The site on this target, a rhodanese domain-containing protein from a viral metagenome, mixes aromatic and aliphatic side chains with acidic ones and a lysine. A binder must cover the nonpolar surface while accommodating the charges around it. The starting design is a helical minibinder of 64 residues. All structures and binding effects described here are computed, and none is measured.

Target sequence: MGNIHGNSKVNFEYMQTCIEYPNSQIIINVLENDLQHCLLYTTIHAKEEEEVINKYIKTDKTKLIVIYGKNCCDEKVIKKHKQLTTYGFKNIKIYFGGLFEWLCLQDIYGKEQFKTFGDEVDILKYK

Starting binder: MSKFEKIKEEIKKDDPKEQKNLLKQLDNLEDTLKRQLDKDPKEIRKKPESVIKLFDKIQKIFGK

Backbone model:
Amino acid sequence: MGNIHGNSKVNFEYMQTCIEYPNSQIIINVLENDLQHCLLYTTIHAKEEEEVINKYIKTDKTKLIVIYGKNCCDEKVIKKHKQLTTYGFKNIKIYFGGLFEWLCLQDIYGKEQFKTFGDEVDILKYK
Amino acid sequence: MSKFEKIKEEIKKDDPKEQKNLLKQLDNLEDTLKRQLDKDPKEIRKKPESVIKLFDKIQKIFGK
């Protein structure tokens, strides 16, 4: 795709592994507050993010943090990545395809393979 | 994959500037599905109704 520095970028298979081993990382989202009703399974709700991040700033900056946004063009993911880097976190990944890709894949392969908290049938909300 | 190409051409005809983000998202989705097909070429073909439903949703975004 043209991102030659994609070592922080992960695909949907990486996210499936994260969901199978939920204690190995923190998954956070940059969706708007009114779009918190459908999240990749194990994602921390946005209202809880500050408390969780502040805990790991104090205890373990090597904890894996995975960030995603509404789609592959969501610039708020880049801003969050920079913010967490400034706080000293060492292991930050971005799920590039975002919730739009995840829900498209969920339509193809099913919710068991592409788990979410909650449901949303209107993928246009995430374009 | 020809269905993705048809959708992309319809986006360009109707309003390519305002659909720029949707084109990028469709390109990303197409790349994802191609990588999956390279790993297991029969997996996508075994779920044709789900793929048809997804294409129909995408087509409604762009064609209606």

Each mutant is made from, and compared with, the best design so far, called the baseline.

## Mutant 1: Asn21Phe

With Asn21Phe introduced, the binder's predicted affinity falls. Asn21, on binder helix 2, rests against target Cys73. With a bulky ring replacing the small amide, the binder cannot be placed reliably, so the cause remains uncertain.

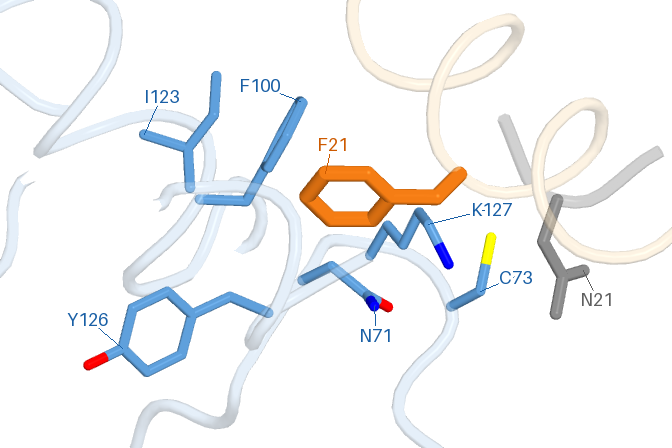
Asn21Phe overlaid on the earlier pose near target Cys73 and Phe100, with the old side chain gray, the new one orange and target residues blue. These views use one predicted model apiece and draw its polar contacts as dashes; the text follows the consensus of the predictions, so the two can differ.

## Mutant 2: Asn21Leu and Leu22Tyr

Asn21Leu with Leu22Tyr is evaluated for its effect on binding, and the prediction is unfavorable. The original helix 2 residues touch target Cys73 and Lys127, respectively. The mutant has no dependable pose, and the two effects cannot be separated.

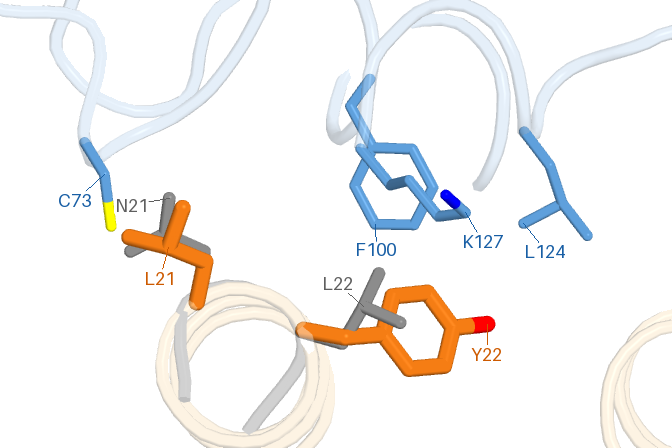
Asn21Leu and Leu22Tyr with target Cys73, Phe100, Leu124 and Lys127.

## Mutant 3: Phe55Leu

Swapped into the baseline, Phe55Leu boosts predicted binding. Neither side chain at this helix 3 position keeps contact with the target, so contacts do not explain the gain, though leucine may alter the binder's own packing. The change is carried forward.

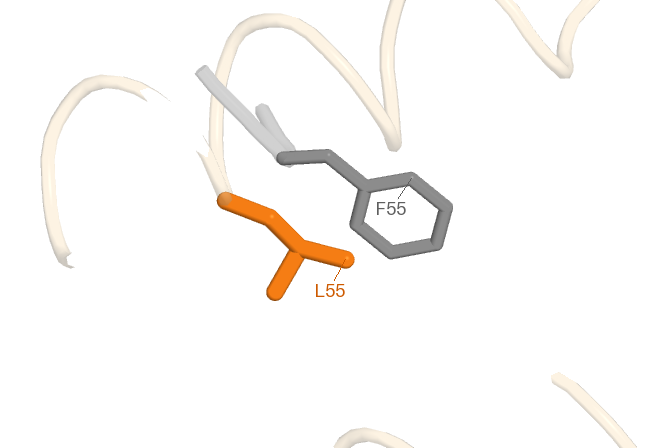
Phe55Leu, with no target residue near enough to draw.

## Mutant 4: Asn28Glu

With Asn28Glu, the modelled complex seems more loosely bound. Asn28 on binder helix 2 lies against target Cys72 and Phe96 and hydrogen-bonds to target Glu101. Glutamate keeps the packing but loses the bond, plausibly because an acid now sits near another acid where a donor stood.

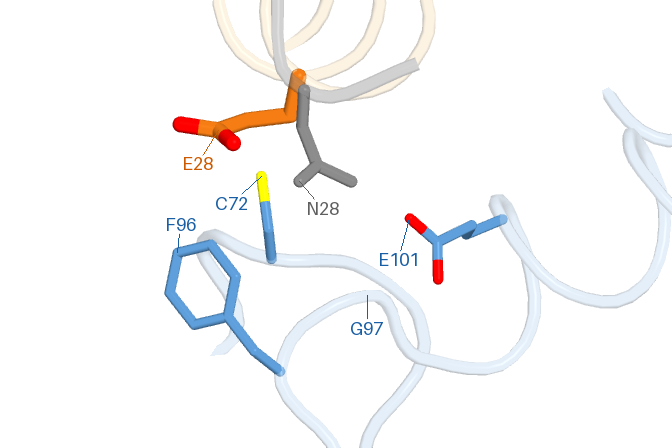
Asn28Glu beside target Cys72, Phe96 and Glu101.

## Mutant 5: Ile61Trp

With Ile61Trp, affinity is expected to stay about the same. The indole reaches from helix 3 to target Leu124, where isoleucine makes no lasting contact, while binder Asn28 loses touch with target Phe96. These effects may cancel, and the change is not kept.

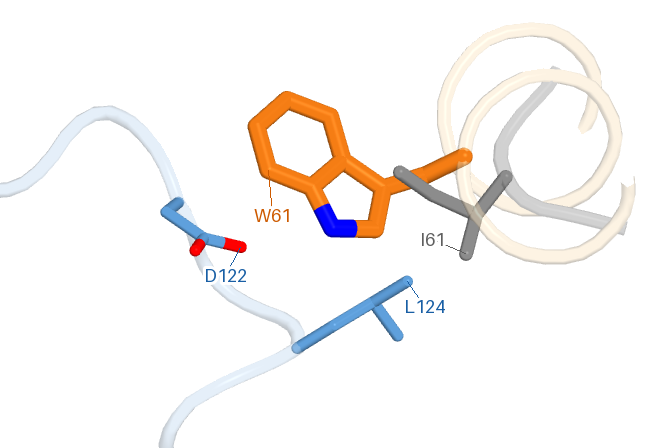
Ile61Trp near target Asp122 and Leu124, with the old binder overlaid on the new pose.

## Mutant 6: Val51Arg

Introducing Val51Arg lowers predicted affinity. Val51 on binder helix 3 only grazes target Ile108, and arginine finds no stable partner. The binder shifts and its Gln25 leaves target Phe100, suggesting that a long, charged side chain fits poorly beside this nonpolar spot.

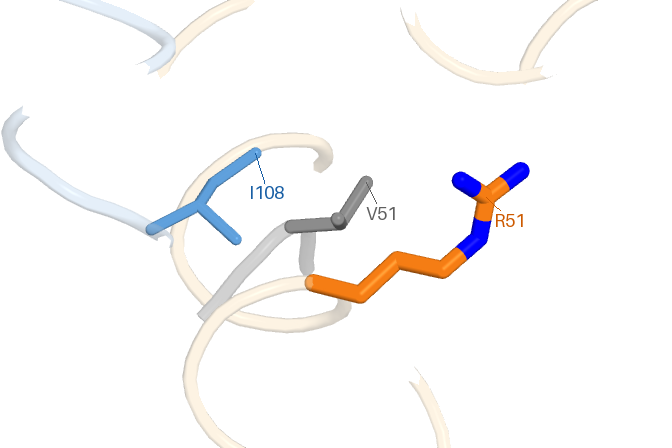
Val51Arg beside target Ile108.

## Mutant 7: Asn28Asp and Leu29Lys

For Asn28Asp with Leu29Lys, the predicted effect on binding is strongly unfavorable, and no reliable pose emerges. On helix 2, aspartate removes the hydrogen-bond donor for target Glu101, while lysine puts a charge where leucine covers target Cys104. Either or both could be responsible.

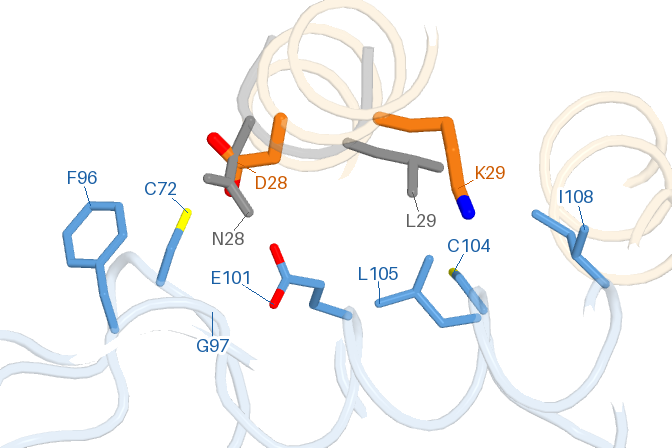
Asn28Asp and Leu29Lys overlaid on the earlier pose near target Cys72, Phe96, Glu101 and Cys104.

## Mutant 8: Leu29Phe

Placed in the baseline, Leu29Phe impairs predicted binding. The ring keeps leucine's contact with target Cys104 and adds target Leu105 and Ile108, but binder Gln36 parts from target Phe12. The extra bulk may disturb how helix 2 sits, outweighing the wider local contact.

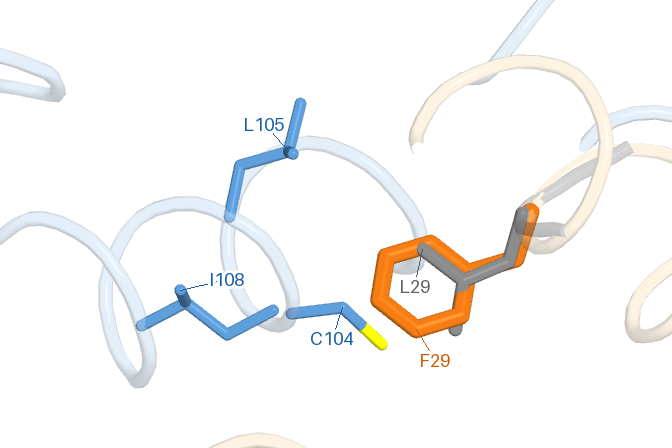
Leu29Phe with target Cys104, Leu105 and Ile108.

## Mutant 9: Lys47Arg and Phe62Trp

With Lys47Arg and Phe62Trp, both on helix 3, the computed complex looks less tightly bound. Arginine gives up lysine's packing against target Ile108 and Tyr109, while tryptophan reaches target Lys127, which phenylalanine does not. The loss may outweigh the gain, but neither change is tested alone.

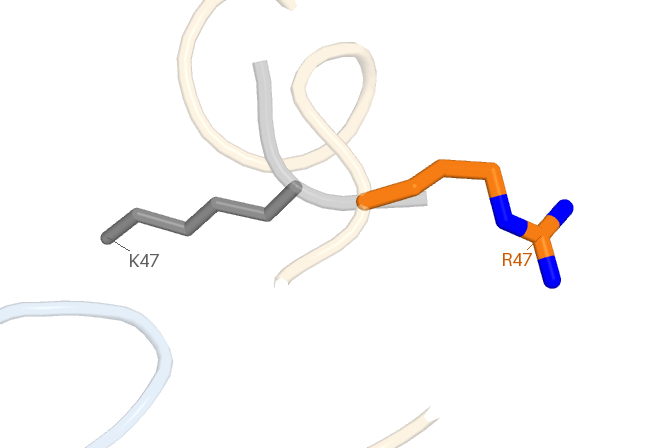
Lys47Arg, with the old binder overlaid on the new pose and no target residue near enough to draw.

## Mutant 10: Leu22Arg and Val51Ile

Given Leu22Arg and Val51Ile, affinity is expected to decrease sharply. In the baseline, binder Leu22 meets target Lys127 and binder Val51 brushes target Ile108. Arginine could repel that lysine, but the mutant's placement is uncertain and isoleucine may also contribute.

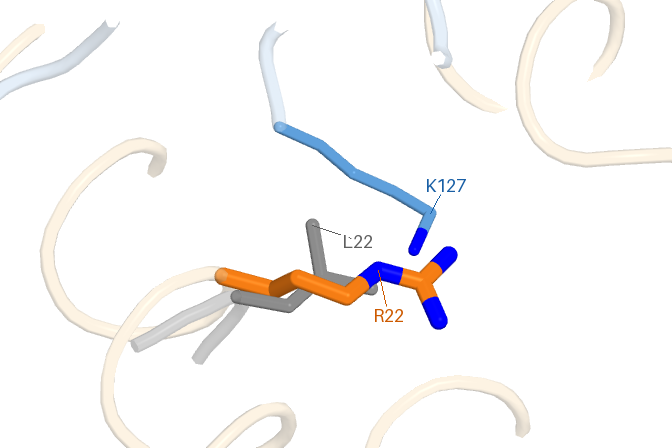
Leu22Arg beside target Lys127.

## Mutant 11: Glu43Asp and Pro48Ala

With Glu43Asp and Pro48Ala introduced into helix 3, predicted affinity rises greatly. Neither original residue holds a target contact, nor does the aspartate, and the alanine just skims target Tyr109. Elsewhere, binder Phe4 gains packing against target Cys104 and Ile108, and binder Asp14 forms a salt bridge with target Lys127.

Proline disrupts helical hydrogen bonding, so its removal may let the binder settle differently, although the credit cannot be divided. Both changes join the baseline.

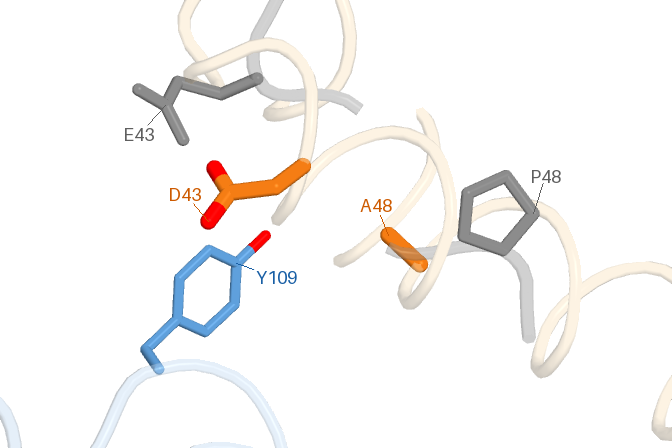
Glu43Asp and Pro48Ala with target Tyr109, the old binder overlaid on the new pose.

## Mutant 12: Lys57Glu

Lys57Glu is assessed for its effect on binding, and the prediction is neutral. Binder Lys57, on helix 3, pairs with target Asp107 in the starting design but no longer does so in this baseline. Glutamate also lacks a target partner, which may explain the tolerance. The baseline keeps lysine.

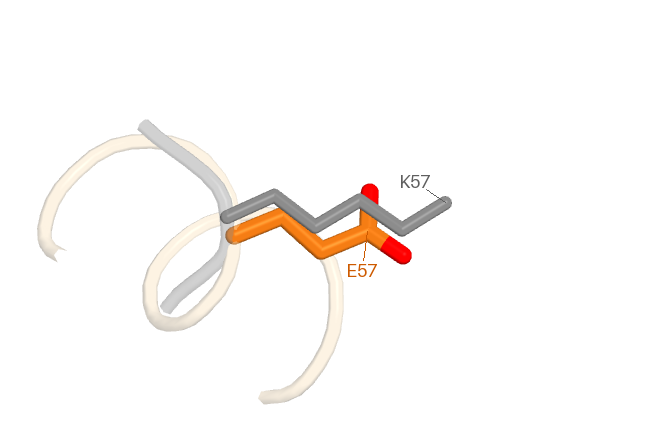
Lys57Glu, with no target residue close enough to show.

## Mutant 13: Thr32Ile

Swapped into the baseline, Thr32Ile strengthens predicted binding. On helix 2, isoleucine retains threonine's contacts with target Phe12 and Leu105 and trades its hydrogen bond to target Glu101 for packing. Fuller nonpolar coverage probably repays that trade.

Elsewhere, binder Asn21 gains target Cys73, binder Lys24 moves from that cysteine to target Cys72, and binder Lys47 forms a salt bridge with target Asp107. Binder Asn28 loses target Phe96 and Glu101. The change is carried forward.

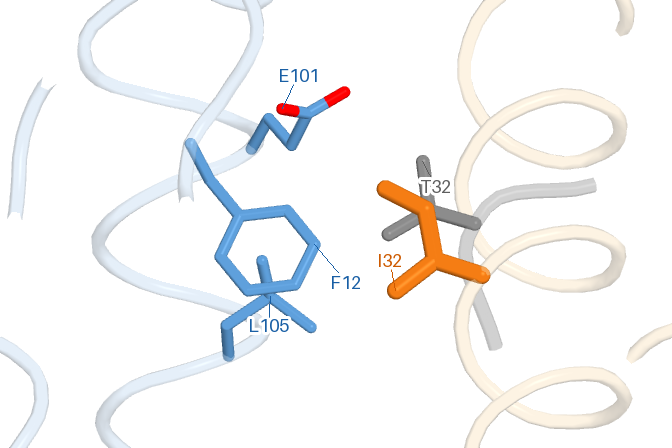
Thr32Ile with target Phe12, Glu101 and Leu105.

## Mutant 14: Leu22Lys

With Leu22Lys, the modelled complex seems far more loosely bound. Leucine lies against target Phe100 and Lys127, whereas lysine engages neither. The binder shifts, its Lys3 and Phe4 lose packing against target Asp107, and its Phe4 also leaves target Ile108. A positive charge probably suits neither the aromatic surface nor the neighboring lysine.

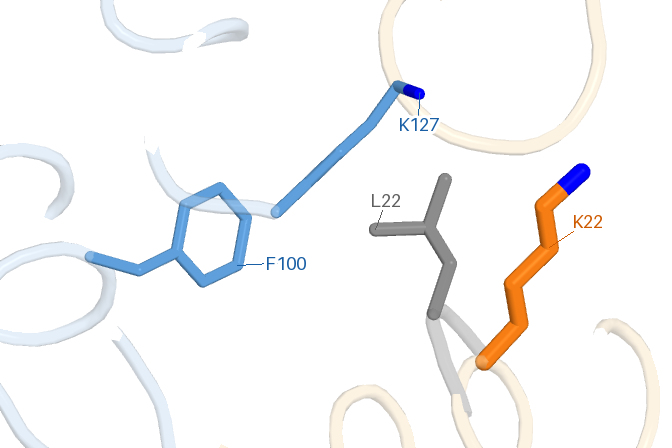
Leu22Lys near target Phe100 and Lys127.

## Mutant 15: Lys47His

With Lys47His, affinity is expected to decrease. Lysine forms a salt bridge with target Asp107, hydrogen-bonds to its backbone and lies along target Ile108. Histidine touches target Ile108 and Tyr109 but makes neither polar link, presumably because it is shorter and mostly uncharged. Binder Phe4 also loses target Asp107.

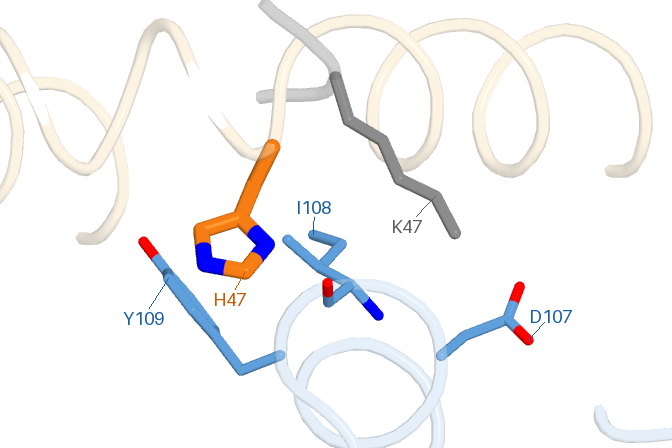
Lys47His with target Asp107, Ile108 and Tyr109.

## Mutant 16: Ile32Val

Once Ile32Val is introduced, predicted affinity falls steeply. Valine holds none of isoleucine's contacts with target Phe12, Glu101 and Leu105. Binder Phe4, Lys24 and Leu33 also lose target Asp107, Cys72 and Tyr109, respectively. A likely reason is that valine has neither isoleucine's reach nor threonine's hydrogen-bonding hydroxyl.

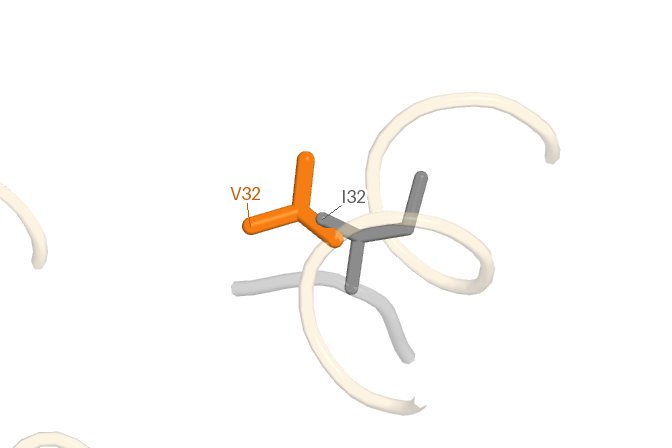
Ile32Val, with the old binder overlaid on the new pose and no target residue close enough to show.

## Final design

The best design carries Thr32Ile, Glu43Asp, Pro48Ala and Phe55Leu. It is predicted to bind far better than the starting design, through a confidently modelled interface.

Final binder: MSKFEKIKEEIKKDDPKEQKNLLKQLDNLEDILKRQLDKDPKDIRKKAESVIKLLDKIQKIFGK

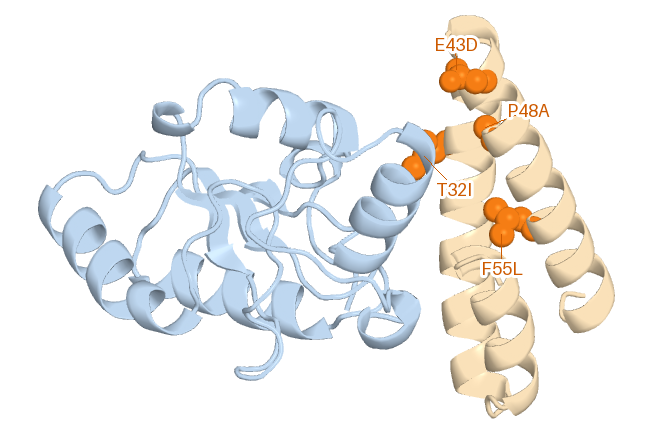
The final complex, with the target pale blue, the binder pale orange and side chains that differ from the start as orange spheres.

## What the target wants

The predictions favor nonpolar side chains of well-matched size along binder helix 2: Leu22 against target Phe100 and Lys127, Leu29 against target Cys104 and Leu105, and Ile32 against target Phe12, Glu101 and Leu105. On binder helix 3, they favor Lys47, whose amine reaches target Asp107, and the compact Val51 beside target Ile108.

They also favor binder Leu55 and the Asp43 and Ala48 pair, despite little direct contact. That pair comes with an interface extended by binder Phe4 and Asp14.

The predictions argue against positive charge at binder positions 22 and 51, phenylalanine at 21 or 29, histidine at 47 and valine at 32. They also disfavor an acid at binder position 28, near target Glu101.